The target is Immunity protein 53 from Bacteroidota, possibly a single domain of it.

Target sequence: MKKITVKEPITGETLVLLGQPEDYNGSQGWRIITPEKDSFVMIEQDGTWQVVDDEIHPEIVEAIGKALRTYARYNSLS

Starting nanobody, numbered sequentially: QVQLVESGGGLVQVGGSLRLSCVVSGSISSISYAGWYRQAPGKRREMVADITYKGKTKYAGSVKGRFTISRDNAKKTSYLQMNNVKPEDTGVYYCRLVVLLKYWGQGTQVTVSS

Backbone model:
Amino acid sequence: MKKITVKEPITGETLVLLGQPEDYNGSQGWRIITPEKDSFVMIEQDGTWQVVDDEIHPEIVEAIGKALRTYARYNSLS
Amino acid sequence: QVQLVESGGGLVQVGGSLRLSCVVSGSISSISYAGWYRQAPGKRREMVADITYKGKTKYAGSVKGRFTISRDNAKKTSYLQMNNVKPEDTGVYYCRLVVLLKYWGQGTQVTVSS
């Protein structure tokens, strides 16, 4: 489980999300958990982050993906 | 700093129409969902209509075919068109936005009278 920080687009304040590795159809994914306890799964395909179980705006998905990218890549190699 | 302002509520006769508006104040570009919820006295707040950034809509079964949600991204506004209203539609209607967190308006009263 990893703390991920992003800038909340409405308030501009730092928002802390939790990221947890989760298998998605045999691929390494990340479950993102908001402070309100909502969650969704992100995967990276062809250099692009996608949400597989929700319709989160792409600009937000990419912001989260940038914060994850270093950790996601090293985890997938182990 | 961001406020959701509902308008258009009030008294409407059974079978009539009413249009609710929700205007977002502030700078916002990445809305995942815009929606309308309602709460009748003694009941839980329930989803009425929701629309995603792609324009995909979802409606409660009790309003499908009578209510239409839409959004105007240029005006940062969402709308709920209420047609053929019934007494069961009486309640406080709340605008909701989701980016990652949920943001709520203060609510506007809709009263359906016979």

All structures here are computed, and each change in binding reflects how a model rates the variant's predicted interface, with nothing measured.

## Step 1: Basic side chains in the loops

Swapping in S30R, T52R, L101H and K102H decreases predicted affinity. The variant has no reliable pose, so the clues lie in the parent, the best design so far, which is still the starting one. Its S30 and T52 hydrogen-bond to target E59 and E55, respectively, L101 rests against target L15, and K102 forms salt bridges with target E36 and D38. Histidine is mostly neutral and would probably replace that lysine poorly.

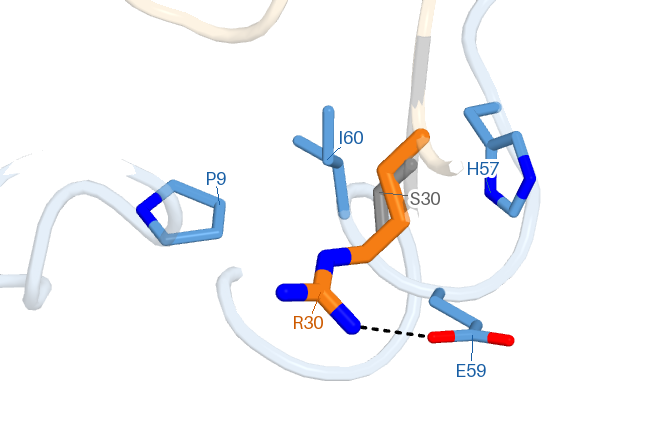
S30R near target P9, H57, E59 and I60, with the old side chain gray, the new one orange and target residues blue. In every panel, a dashed line is a polar contact in that particular model; the text goes by what most predictions agree on, which may be fewer bonds.

## Step 2: A valine in CDR2 and a proline in CDR3

S29T, S30L, Y53V and L101P are predicted to destabilize the complex severely, and the model cannot place the binder with confidence. The parent's Y53 lies along target E55, I56, H57 and P58, a stretch too long for valine to cover. Proline may also distort CDR3.

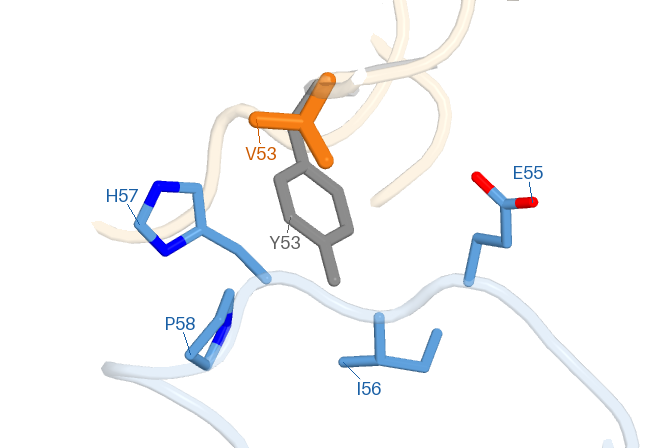
Y53V laid onto the parent's pose, beside target E55 to P58.

## Step 3: Rearranging aromatic rings

With I31Y, Y53H, K54Y and L100W, predicted affinity falls sharply. No dependable pose emerges. In the parent, L100 nestles among target L15, F40, I60 and I64, a hydrophobic patch where tryptophan may be too bulky. Binder Y53 is replaced too, so the cause is uncertain.

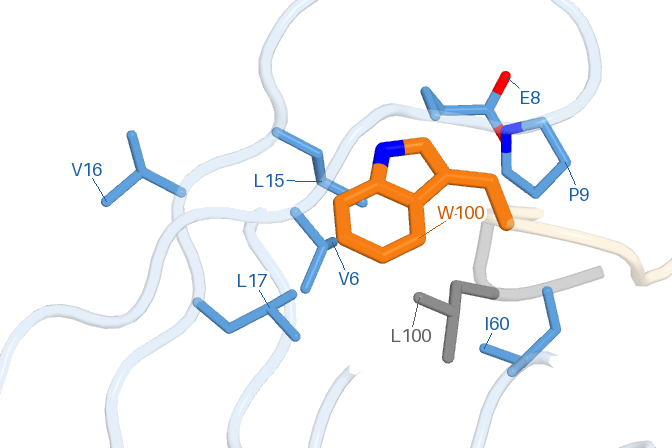
L100W laid onto the parent's pose, near target V6, E8, L15, L17 and I60.

## Step 4: Shifting the charge

The swaps S27G, Y33E, L101F and K102T bring a large decrease in predicted affinity and leave the pose unresolved. Glutamate at binder position 33 would face target D54 and E55, where tyrosine made hydrogen bonds, while threonine cannot keep the salt bridges of binder K102. Both changes plausibly suit this acidic surface poorly.

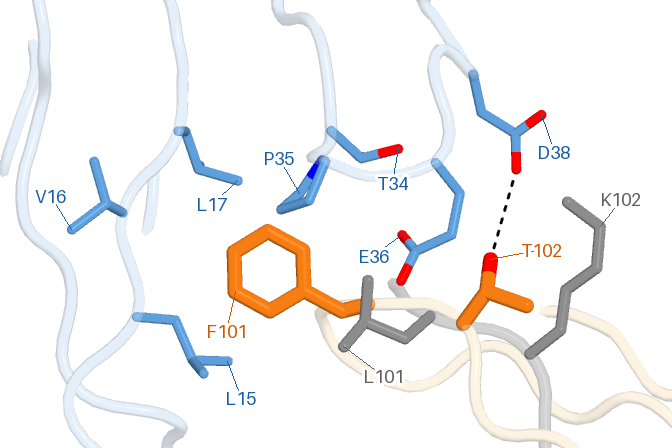
L101F and K102T near target L15, T34, P35, E36 and D38.

## Step 5: Replacing two tyrosines

Y33N, Y53I, K56R and L101N strongly destabilize the predicted complex. With no trustworthy pose, the reason is open. The binder gives up both rings beside target E55, and a polar amide replaces the leucine against target L15, so lost nonpolar contact is a reasonable guess.

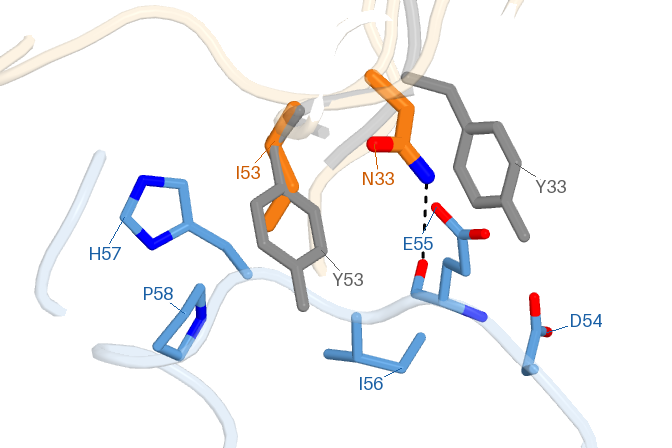
Y53I and Y33N beside target D54 to P58.

## Step 6: A methionine and an aspartate

Predicted affinity drops steeply with I31M and Y53D, and the binder's placement is again uncertain. The parent's I31 only grazes target H57, which makes Y53D the likelier cause: it removes a broad ring and brings a negative charge near target E55.

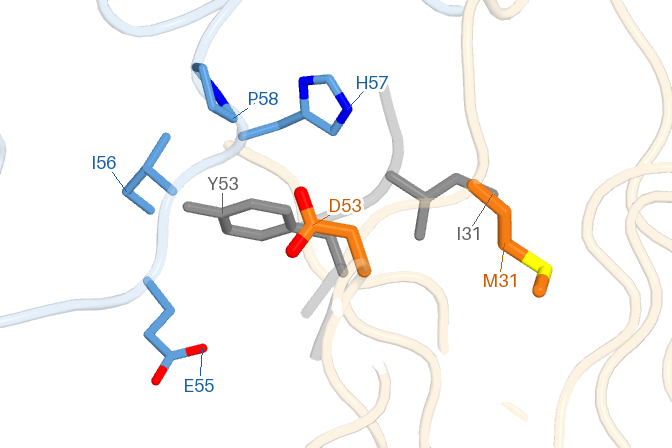
Y53D and I31M laid onto the parent's pose, beside target E55 to P58.

## Step 7: Reshaping CDR1 and position 100

Together, I28V, S32P, Y33N and L100I increase predicted affinity. Binder I100 keeps contact with target L15, I60 and I64, trades F40 for E8 and T34, and adds a backbone hydrogen bond to E8. Binder P32 leans on target I10 and H57 in place of serine's hydrogen bond, while N33 lets go of target D54 but still bonds to the E55 backbone. Binder V28 stays against target I10.

A better-seated CDR3 may outweigh the lost polar contacts, though no swap is tested alone. Y33N also appeared in step 5, which shows how little a group's outcome says about one member. This variant becomes the parent.

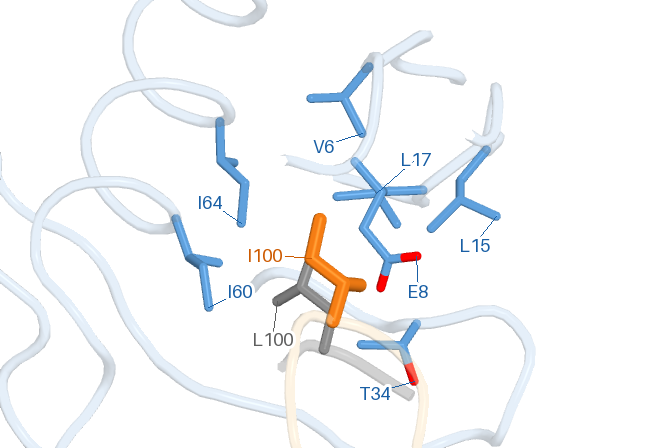
L100I among target V6, E8, L15, L17, T34, I60 and I64.

## Step 8: Aliphatic side chains in CDR2

S30H, T52I, Y53L and V98F are predicted to destabilize the complex greatly. Binder H30 bonds to target E59, but I52 loses threonine's hydrogen bond to target E55, and L53 reaches only P58 of the stretch tyrosine covered. Binder N33 also loses its bond to target E55, and F98 finds no lasting contact. The hold around that glutamate seems to unravel.

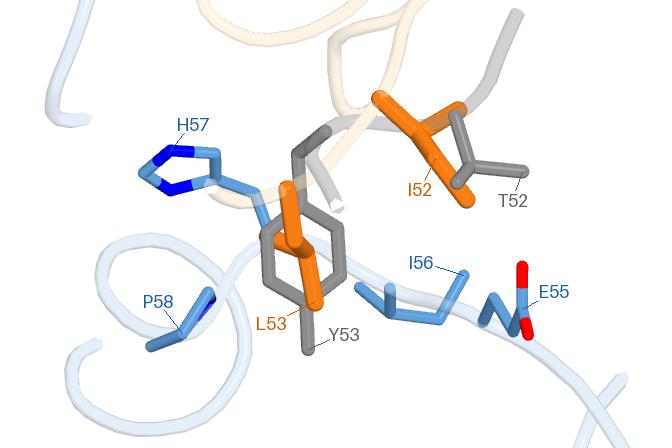
Y53L and T52I beside target E55 to P58.

## Step 9: The CDR2 turn and position 99

Predicted affinity rises with K54S, G55D, K56R and V99L. The salt bridge to target E55 passes from binder K54 to R56, and S54 hydrogen-bonds to the same glutamate. Binder D55 makes no steady contact. Binder L99 meets target E8, I10 and I60 as valine did, perhaps filling the space better, and S29 gains a hydrogen bond to the target I10 backbone. Although binder K102 loses its salt bridge to target E36, all four swaps carry forward.

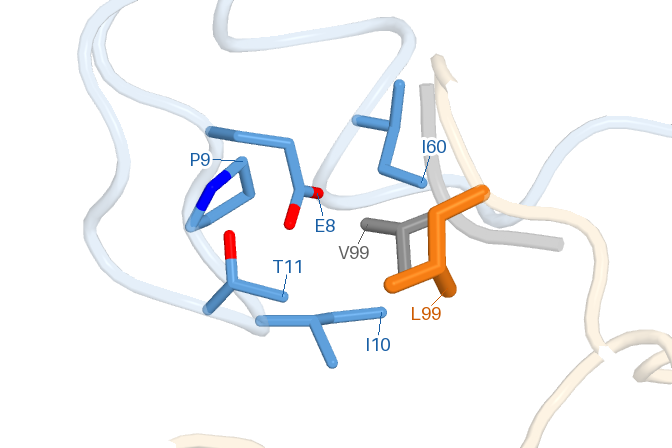
V99L near target E8, P9, I10, T11 and I60.

## Step 10: Relocating arginine

Y53R, R56S, L99R and K102W sharply lower predicted affinity, with no convincing pose. The swaps remove the binder's salt bridges from R56 to target E55 and from K102 to target D38, and put a charge beside target I10 and I60. Placement of positive charge appears to matter more than simply having it.

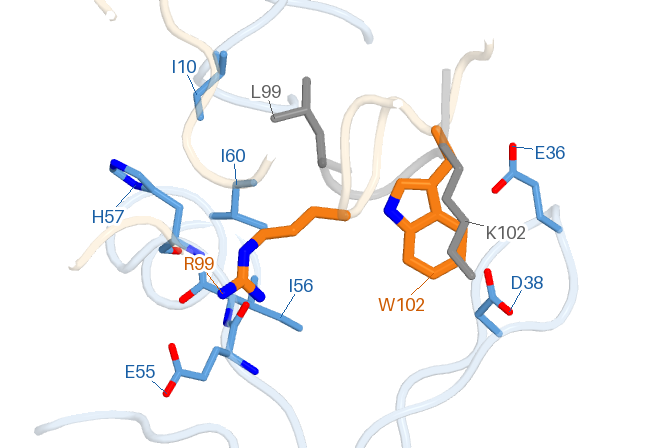
L99R and K102W laid onto the parent's pose, near target I10, E36, D38 and I60.

## Step 11: Amides in CDR2

The pair T52N and Y53Q is predicted to destabilize the complex. Binder N52 hydrogen-bonds to target E55 and Q53 to target H57, but glutamine gives up tyrosine's contacts with target E55, I56 and P58. Binder R56 also loses its salt bridge. The new hydrogen bonds apparently do not repay these losses.

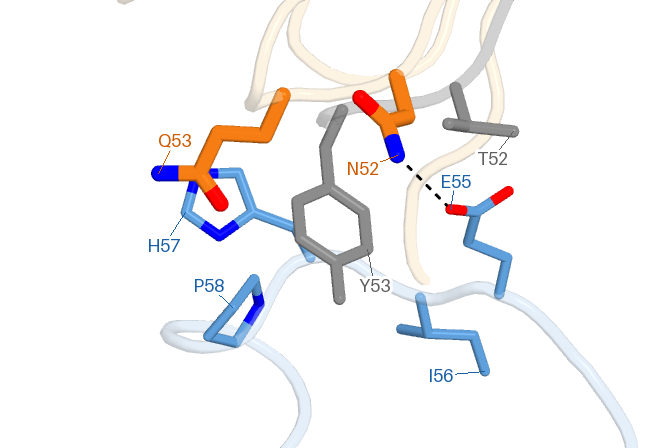
Y53Q and T52N beside target E55 to P58.

## Step 12: Nonpolar swaps in CDR1 and CDR3

A large loss of predicted affinity follows S27A, S29Y, P32I and L101M. Binder M101 keeps leucine's contacts with target L15, P35 and E36, so the visible changes lie in CDR1. There, A27 and Y29 forfeit hydrogen bonds to the backbone of target T11 and I10, and I32 no longer reaches target I10. A new bond from binder Y29 to target E59 seems insufficient to compensate.

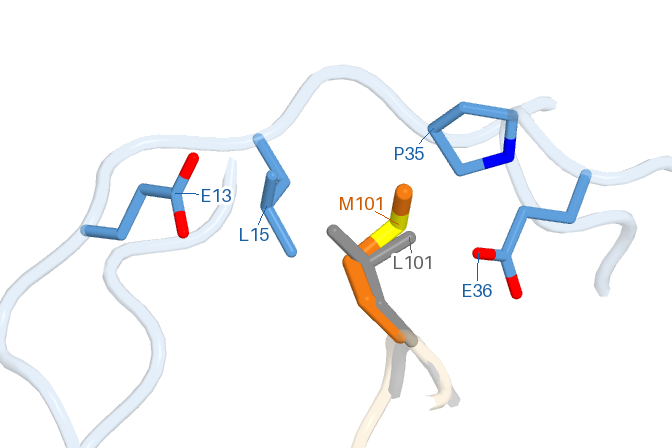
L101M near target E13, L15, P35 and E36.

## Step 13: The start of CDR1

S27D and V28I decrease predicted affinity. Binder I28 sits more fully against target I10 and T11, and I100 gains target L17, but D27 loses serine's hydrogen bond to the target T11 backbone. That loss, or extra negative charge facing an acidic target, may be responsible.

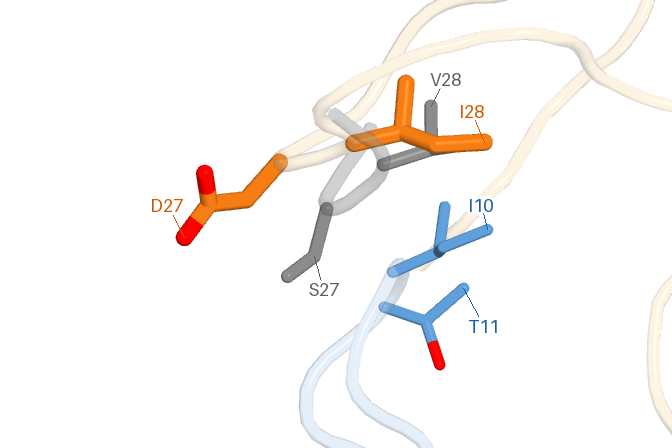
V28I and S27D beside target I10 and T11.

## Step 14: Larger aliphatics at 34 and 52

A34I and T52L are predicted to stabilize the complex, and both join the parent. Binder L52 rests against target E55 as threonine did, while I34 makes no steady target contact. Farther away, binder I100 adds contact with target L17 and I64. The swaps may help seat the loops, but their own contacts do not explain the gain.

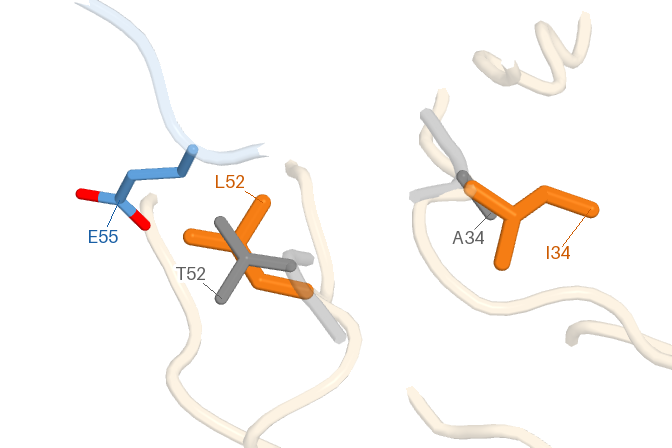
T52L and A34I, with target E55.

## Step 15: Polar swaps at 30 and 99

Predicted affinity plunges with S30T and L99N, and the pose becomes unreliable. The parent's S30 only brushes target I10, whereas L99 lies against target E8, I10 and I60. Putting an amide between those isoleucines is the more probable cause.

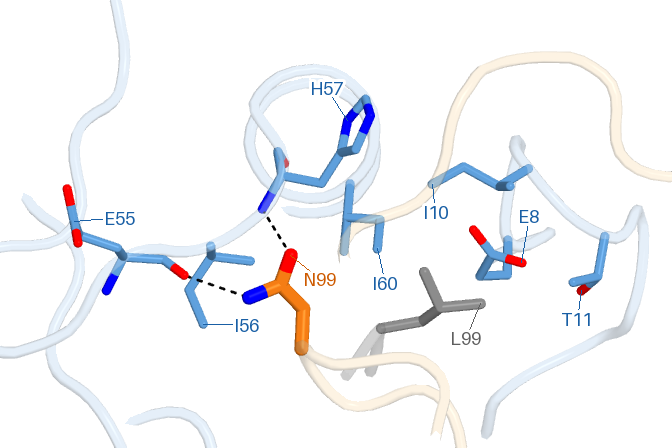
L99N near target E8, I10, T11 and I60.

## Step 16: Bulk in CDR1, alanine in CDR3

S27M, S29F, N33L and L99A reduce predicted affinity. Binder F29 keeps its backbone hydrogen bond to target I10 and spreads over T11 and G12, but lacks serine's side-chain bond. Binder L33 loses target E55, A99 loses target E8 and I60, and Y53 slips off target E55 and I56. Extra contact at the edge seems not to make up for a thinner center.

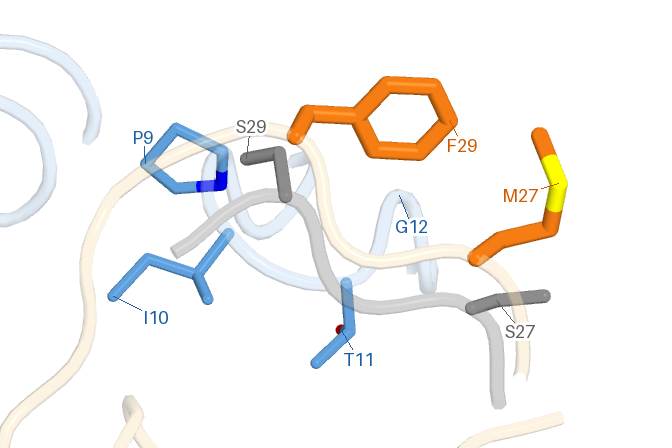
S29F and S27M beside target P9 to G12.

## What this target wants

The best design comes from step 14 and has far higher predicted affinity than the start. It carries I28V, S32P, Y33N, A34I, T52L, K54S, G55D, K56R, V99L and L100I.

Final sequence: QVQLVESGGGLVQVGGSLRLSCVVSGSVSSIPNIGWYRQAPGKRREMVADILYSDRTKYAGSVKGRFTISRDNAKKTSYLQMNNVKPEDTGVYYCRLVLILKYWGQGTQVTVSS

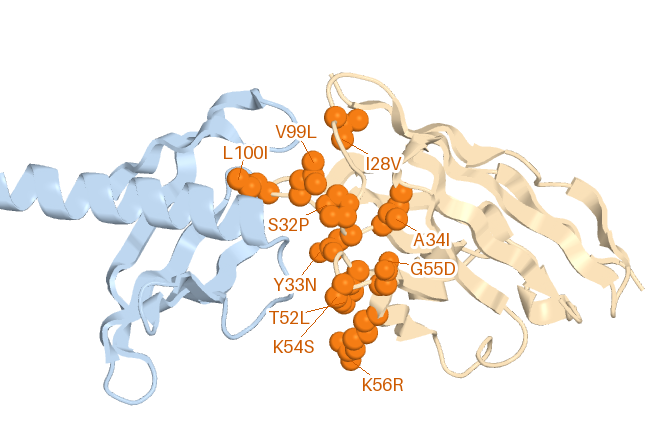
The final complex, with the target pale blue, the binder pale orange and side chains that differ from the start as orange spheres.

The predictions favor medium aliphatic side chains in CDR3: binder L99 against target I10 and I60, I100 against target L15, L17, I60 and I64, and L101 against target L15 and P35. Next to them, binder K102 pairs with target D38 and bonds through its backbone to E36.

In CDR2, they favor tyrosine at 53 to span target E55 to P58, with binder L52 touching E55 and R56 and K58 forming salt bridges to it. In CDR1, binder S29 and N33 hydrogen-bond to the backbone of target I10 and E55, respectively, while P32 contacts target I10 and H57.

Every variant replacing binder Y53, L101 or K102 fares worse, as do those with a polar or tiny residue at 99 or tryptophan at 100. Since the swaps always come in groups, these are patterns rather than proven individual effects, but the predictions favor avoiding them.